The target is a DUF4326 domain-containing protein from Streptomyces.

Target sequence: MSHALAVQTGPRRIQRCRAPGWRLADVSTNPLGVVYVGRRPGSRWHNPFKVVAEGRQWRAIDTGDRSAALRDEPQIAPAHYLARVMATRLFELHTGPLGLYAYSDDDLSALRAELAGRDLMCWCPPPEPGEIDYCHAAVLLRLANNAQHVDDRLTASTGGITVPVLESKKG

Starting minibinder: KKKEKRKKRKQKILKIIFKKNGKYFKDDEKDYILLDILVKYVMRKYPDFSDEELIKAVAKHIKYFFN

Every structure and outcome here comes from a model's prediction, and none from an experiment.

## Mutant 1: Ile37 and Phe65

The binder's Ile37 goes to Asn and Phe65 to Ile. Ile37 rests on the target's Met86 and Leu90, while Phe65 contacts its Arg89 and Leu93. The mutant scores far below the starting design, which remains the template. No reliable pose emerges, perhaps because polar Asn suits a greasy patch poorly.

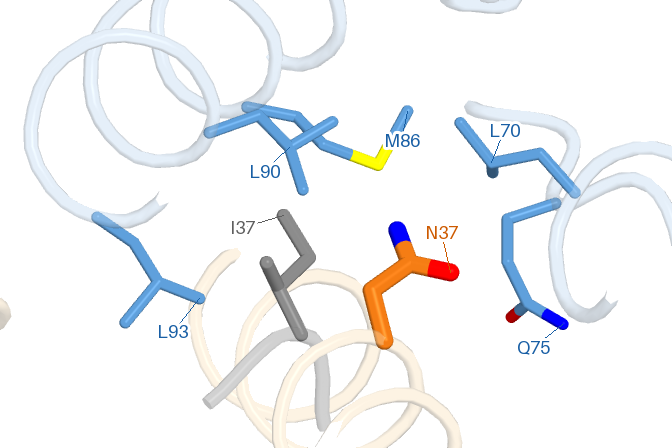
Ile37 to Asn near Met86 and Leu90, with the old side chain gray, the new one orange and target residues blue. Throughout, dashed lines are the polar contacts of just the one model drawn; the discussion ignores those that don't recur across predictions.

## Mutant 2: Ile37 and Lys40

Ile37 now goes to Leu, and Lys40 to Met. Lys40 lies against the target's Glu73 and hydrogen-bonds to its Pro74 backbone. The pair is predicted to improve binding and becomes the template. In a shifted pose, Leu37 keeps Met86 and Leu90, while Met40 meets Leu70, Glu73 and Gln75. Broader nonpolar contact may outweigh the lost hydrogen bond.

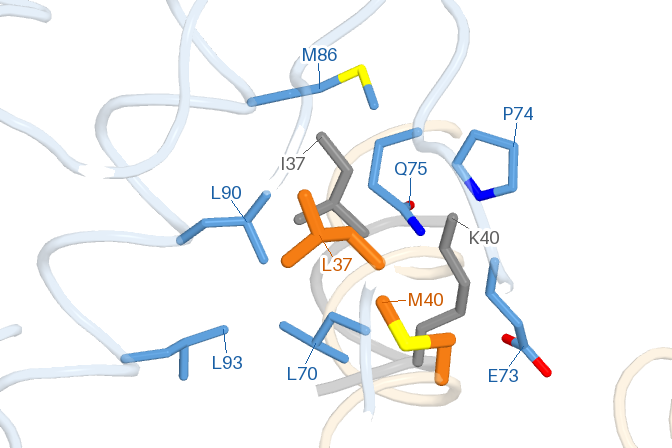
Ile37 to Leu and Lys40 to Met, by the target's Leu70, Glu73, Met86 and Leu90.

## Mutant 3: Lys30 and Phe65

Lys30, which touches the target's Leu82 and Val85, goes to Glu. Phe65, whose backbone hydrogen-bonds to the target's Arg89, goes to His. The result is computed to be unfavorable. Glu30 hydrogen-bonds to Tyr81 and Tyr134, but the binder moves and His65 retains only Leu93. Backbone bonds to the target's Gly99 and Leu100 also vanish, possibly costing more than Glu gains.

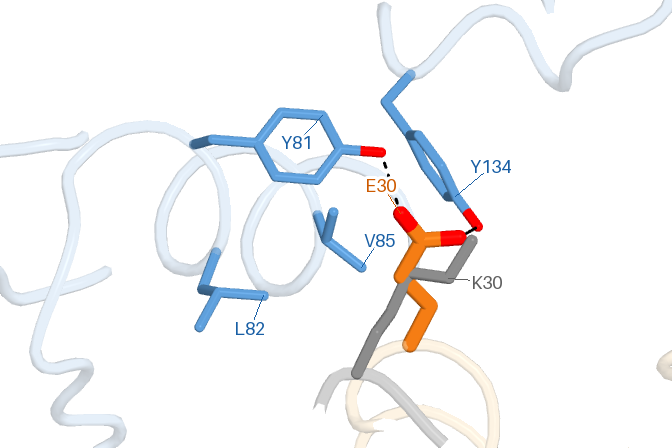
Lys30 to Glu among the target's Tyr81, Leu82, Val85 and Tyr134.

## Mutant 4: Leu34, Leu38, Tyr64 and Phe65

The substitutions are Leu34 to Ala, Leu38 to Ile, Tyr64 to Leu and Phe65 to His. On the target, Leu34 contacts Val85 and Arg89, Leu38 grazes Leu93 and Leu98, and Phe65 holds Arg89 and Leu93. Tyr64 has no consistent partner.

This mutant scores above the template and replaces it. Ala34 stays on Arg89, Ile38 settles onto Leu93, and Leu64 reaches Arg153. His65 meets Glu92 and this time keeps the backbone bond to Arg89. The binder's Glu29 and Lys30 also pick up Tyr81. The trimmed side chains may let the helices seat better, though no single substitution can take the credit.

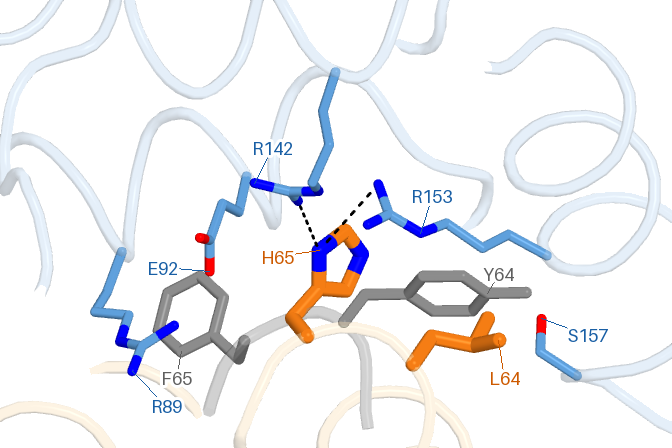
Phe65 to His and Tyr64 to Leu near the target's Arg89, Glu92 and Arg153, with the old binder laid onto the new pose.

## Mutant 5: Ala57 and Phe66

Ala57, against the target's Leu98, goes to Lys, and Phe66, against its Arg89, goes to Ile. The combination is predicted to be severely damaging. Lys57 only brushes Leu98, Ile66 moves to Thr162, and His65 loses its backbone bond. An aromatic ring can lie along an arginine side chain, so removing it may loosen this end of the binder.

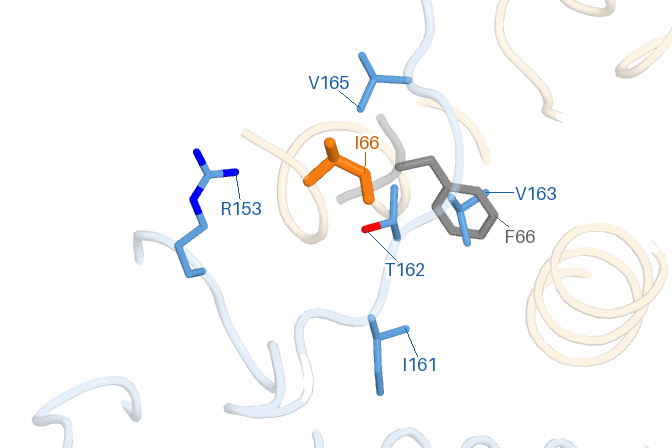
Phe66 to Ile near the target's Ile161, Thr162 and Val163, with the old binder laid onto the new pose.

## Mutant 6: Arg6, Lys30, Leu64 and Phe66

Arg6 goes to Ser, Lys30 to Leu, Leu64 to Met and Phe66 to Tyr. Arg6 forms a salt bridge with the target's Glu73, Lys30 lies on Tyr81, Val85 and Tyr134, Leu64 touches Arg153, and Phe66 touches Arg89. Together the substitutions are expected to hurt badly. The model cannot place the binder with confidence, leaving the cause unclear.

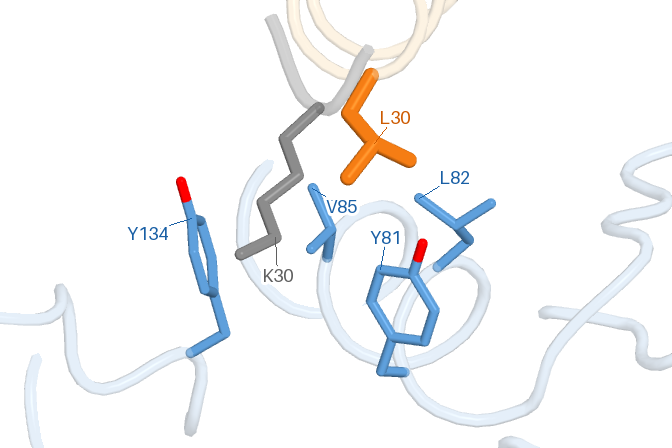
Lys30 to Leu by the target's Tyr81, Val85 and Tyr134, with the mutant laid onto the template's pose.

## Mutant 7: Tyr41 and Phe49

Tyr41, nestled against the target's Leu70 and Leu93, goes to Leu. Phe49, a loop residue without lasting target contact, goes to Ile. The pair is predicted to be advantageous and is carried forward. Leu41 keeps both partners, and Ile49 stays off the interface. A compact aliphatic side chain may fit well between leucines, but the contacts alone do not explain the gain.

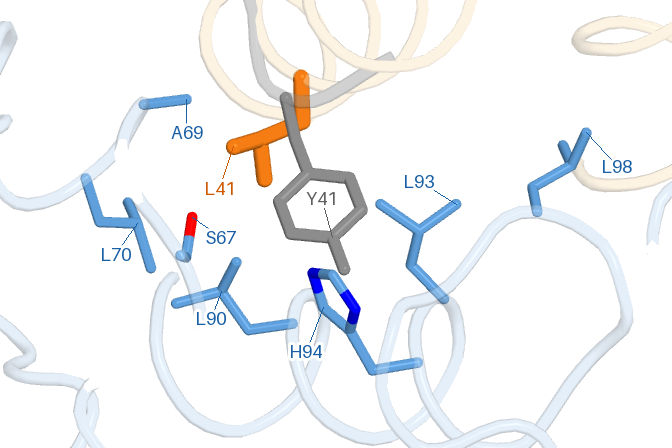
Tyr41 to Leu beside the target's Leu70, Leu90 and Leu93.

## Mutant 8: His61 and His65

His61 goes to Glu and His65 to Lys. Both histidines touch the target's Glu92, and His61 also reaches Leu93. The mutant is computed to be strongly unfavorable. Lys65 stays on Glu92 without the backbone bond to Arg89, Glu61 drifts toward Ile161, and the binder's Leu41 leaves Leu70. Repulsion between Glu61 and Glu92 may contribute.

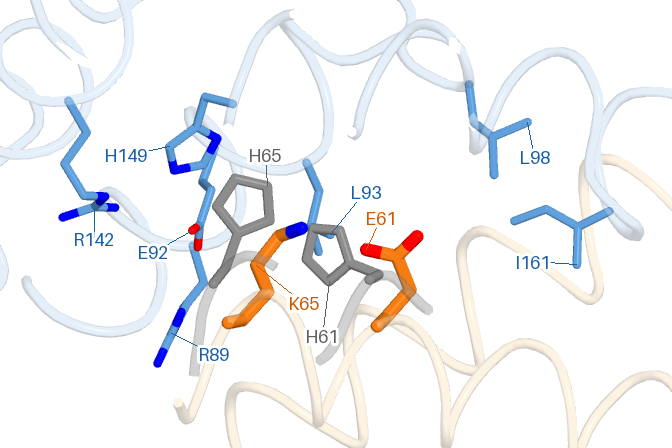
His65 to Lys and His61 to Glu around the target's Arg89, Glu92 and Leu93.

## Mutant 9: Lys30 and Asp36

Lys30 again goes to Glu, now with Asp36 to Tyr. Lys30 spans the target's Tyr81, Val85 and Tyr134, whereas Asp36 only skims Gln75. This one scores well below the template and has no dependable pose. Lysine's long stem may suit those rings better than Glu does, although the bulky Tyr36 could also be responsible.

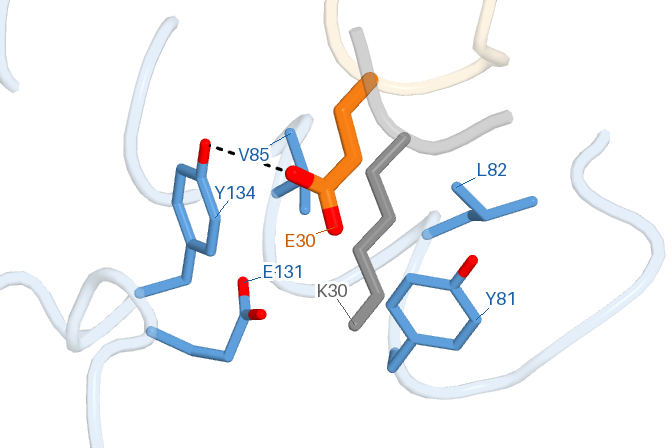
Lys30 to Glu near the target's Tyr81, Glu131 and Tyr134.

## Mutant 10: Arg44, Lys45, Lys56 and Phe66

Here Arg44 goes to Gln, Lys45 to Ser, Lys56 to Glu and Phe66 to Leu. Arg44 makes salt bridges to the target's Asp72 and Glu73, and Lys45 hydrogen-bonds to the backbone of Pro97, Leu98 and Gly99. Phe66 sits on Arg89, and Lys56 has no regular contact.

The set is predicted to impair binding sharply. As the binder shifts, Gln44 bonds to the Glu73 backbone, Ser45 bonds to His94, and Leu66 leaves Arg89. Neutral side chains probably cannot replace charges that complement acids and backbone carbonyls.

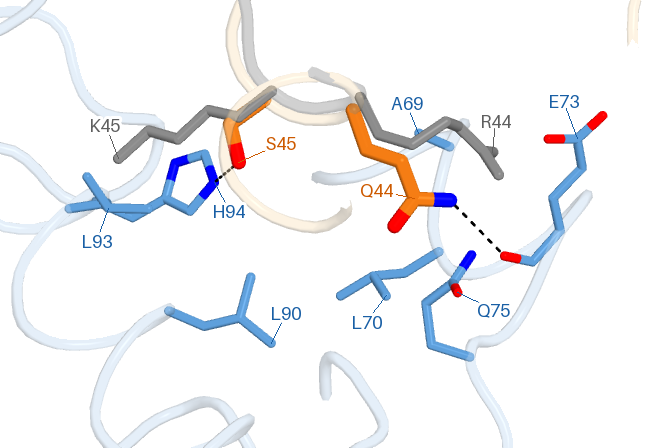
Arg44 to Gln and Lys45 to Ser near the target's Ala69, Glu73 and His94, with the old binder laid onto the new pose.

## Mutant 11: Val39 and Phe66

Val39, which has no steady target partner, goes to Ala, and Phe66 goes from its place on the target's Arg89 to Leu. Expected effect: the pair hurts a great deal. Leu66 hardly reaches Arg89, and the binder's Leu41 slips off Leu70. Losing the ring is a plausible cause, though Ala39 might weaken the binder's own packing.

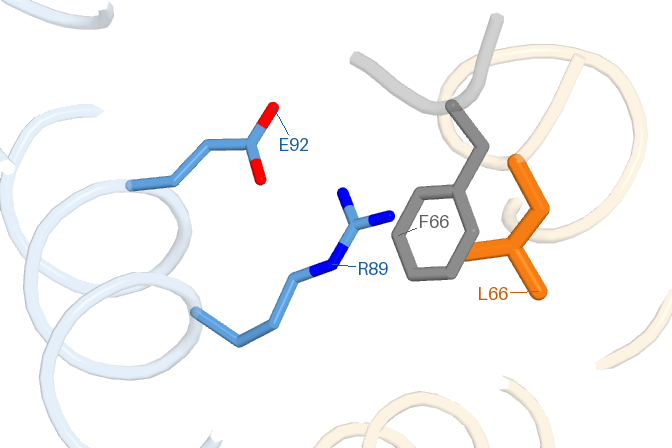
Phe66 to Leu beside the target's Arg89 and Glu92.

## Mutant 12: Leu37, Met40, Lys45 and Leu64

Leu37 goes to Arg, Met40 to Gly, Lys45 to Arg and Leu64 to Val. In this template, Leu37 covers the target's Gln75, Met86 and Leu90, Met40 touches Glu73, Lys45 holds the Pro97 to Gly99 backbone, and Leu64 meets His149. The mutant scores far lower, with no trustworthy pose. Likely liabilities are a charge on a hydrophobic patch and a glycine within a helix.

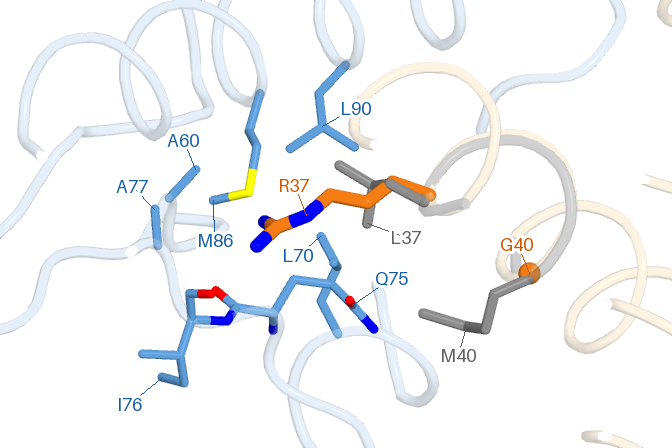
Leu37 to Arg and Met40 to Gly near the target's Gln75, Met86 and Leu90, with the mutant laid onto the template's pose.

## Mutant 13: Ala57 and Lys60

Ala57, now just brushing the target's Leu98, goes to Ile, and Lys60, with no stable contact, goes to Glu. The pair is predicted to be damaging. Neither gains a partner, but the pose moves and the binder's His61 trades Glu92 for Leu98. Added bulk at 57 may nudge the third helix.

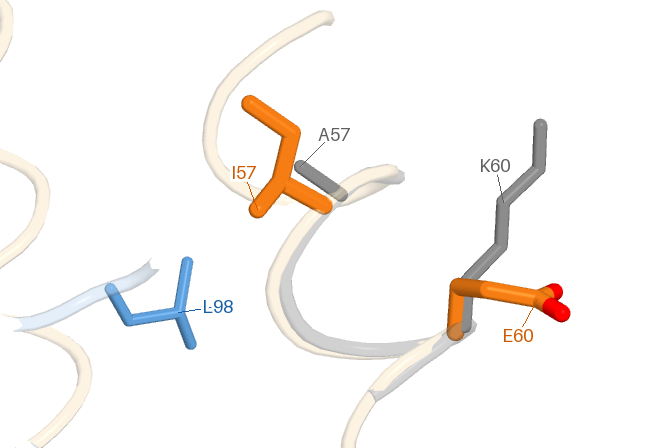
Ala57 to Ile and Lys60 to Glu near the target's Leu98, with the old binder laid onto the new pose.

## Mutant 14: Leu37 and Leu64

Leu37 goes to Phe and Leu64 to Gly, changing the residues that face the target's Met86 patch and His149, respectively. The outcome is computed to be highly unfavorable. No convincing pose appears. The ring may be too large, or glycine may fray the third helix.

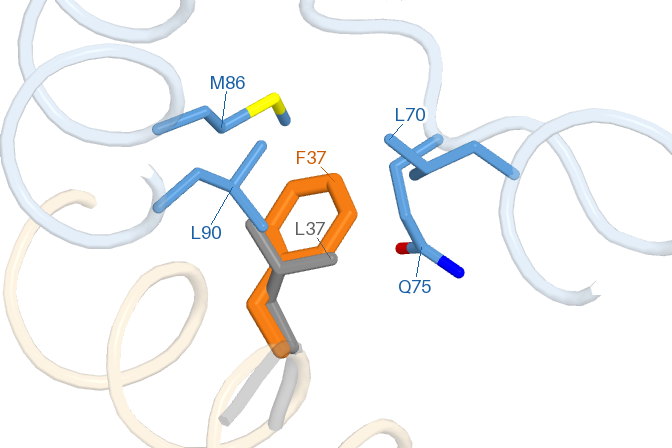
Leu37 to Phe by the target's Gln75, Met86 and Leu90.

## Mutant 15: Ala34 and Ala57

Ala34, on the target's Arg89, goes to Tyr, and Ala57, near its Leu98, goes to Leu. Binding is predicted to be greatly impaired. Tyr34 adds contact with Leu93, but the binder moves, separating its Leu41 from Leu70 and its Arg44 from Glu73. Larger side chains here may lever the helices out of position.

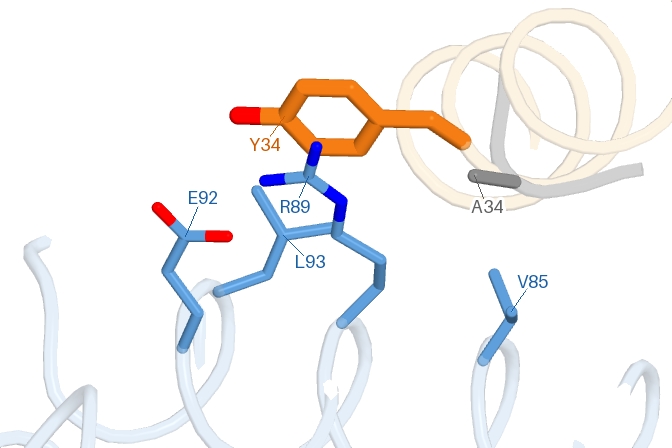
Ala34 to Tyr among the target's Val85, Arg89 and Leu93.

## Mutant 16: Asp36, Arg44, Lys45 and Tyr46

Asp36 goes to Thr, Arg44 to Leu, Lys45 to Tyr and Tyr46 to Val. Asp36 grazes the target's Gln75, Arg44 pairs with Asp72 and Glu73, and Lys45 and Tyr46 bond to the backbone around Pro97. These changes are expected to hurt severely. The pose becomes uncertain, plausibly because this polar network is stripped away.

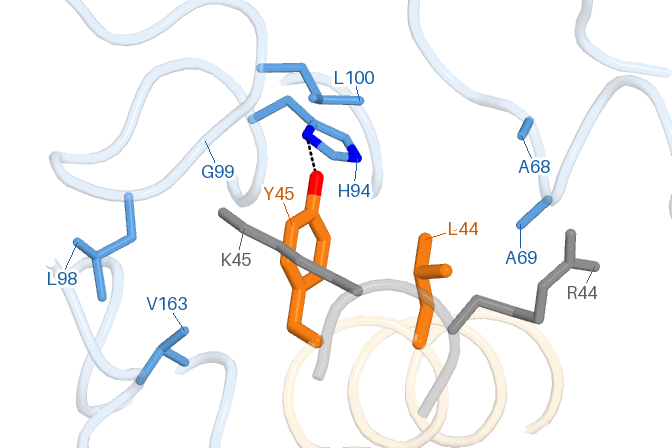
Lys45 to Tyr and Arg44 to Leu near the target's Ala69, Leu98 and Gly99.

## Mutant 17: Arg6 and Leu37

Arg6 and Leu37 both go to Phe. Arg6 is salt-bridged to the target's Glu73, and Leu37 lies on Gln75, Met86 and Leu90. The mutant scores much lower than the template. Phe6 finds no partner, Phe37 loses Leu90, and the binder's Arg44 lets go of Asp72. Both lost charge pairing and an awkward ring could matter.

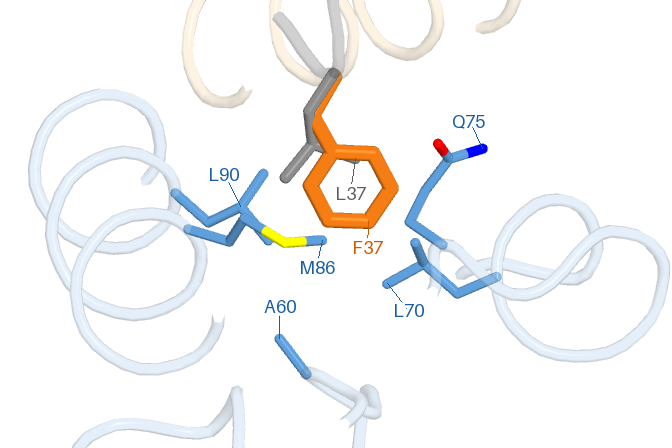
Leu37 to Phe near the target's Leu70, Met86 and Leu90.

## Mutant 18: Lys3, Lys30, Leu37 and Tyr46

Lys3 goes to Arg, Lys30 to Val, Leu37 to Arg and Tyr46 to Ser. The original residues meet the target at Glu73, the Tyr81 patch, the Met86 patch and the Pro97 backbone, respectively. The set is predicted to be very damaging. Again no firm pose is found, and Arg37 on a nonpolar surface is one suspect.

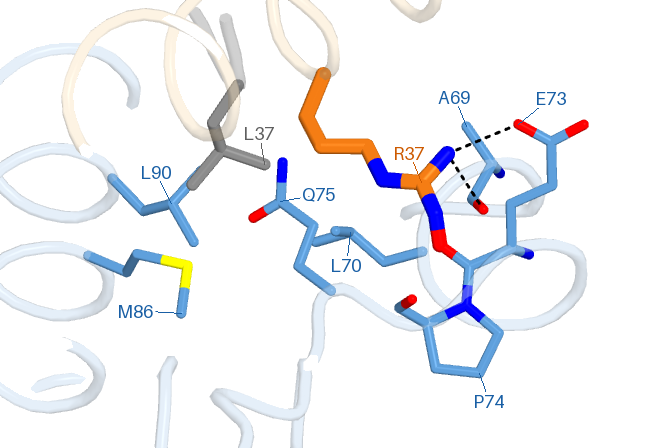
Leu37 to Arg by the target's Gln75, Met86 and Leu90.

## What the target wants

The best design is mutant 7, which scores far above the start and has a confidently predicted interface. It carries Leu34 to Ala, Ile37 to Leu, Leu38 to Ile, Lys40 to Met, Tyr41 to Leu, Phe49 to Ile, Tyr64 to Leu and Phe65 to His.

Final sequence: KKKEKRKKRKQKILKIIFKKNGKYFKDDEKDYIALDLIVMLVMRKYPDISDEELIKAVAKHIKLHFN

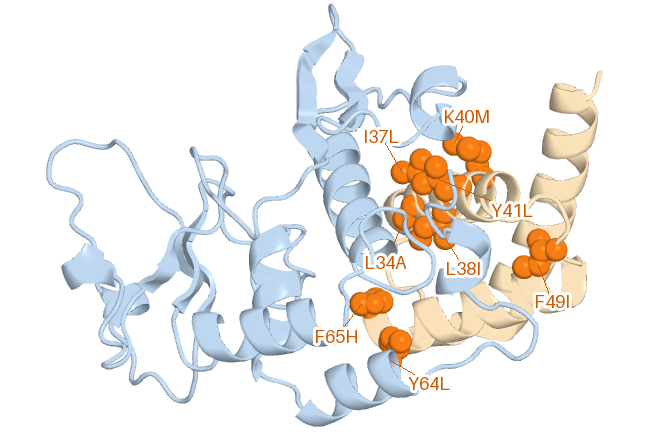
The final complex, with the target pale blue, the binder pale orange and side chains that differ from the start as orange spheres.

Substitutions always came in groups, so preferences at single positions are inferences. The predictions favor an aliphatic face on the binder's second helix: Ile33, Leu37, Ile38, Leu41 and Val42 against the target's Leu70, Leu82, Met86, Leu90, Leu93 and Leu98, with Met40 alongside.

Around that core, they favor long, positive side chains. The binder's Arg6 and Arg44 serve the acidic Asp72 and Glu73 patch, Lys45 holds the Pro97 to Gly99 backbone with help from Tyr46, and Lys30 lies across Tyr81 and Tyr134. At the binder's far end, His61 and His65 sit by the target's Glu92, Leu64 by His149 and Phe66 on Arg89.

The predictions argue against polar, charged or aromatic residues at binder position 37, added bulk at 34 and 57, glycine in the helices, and giving up Phe66 or the positive charges at the rim.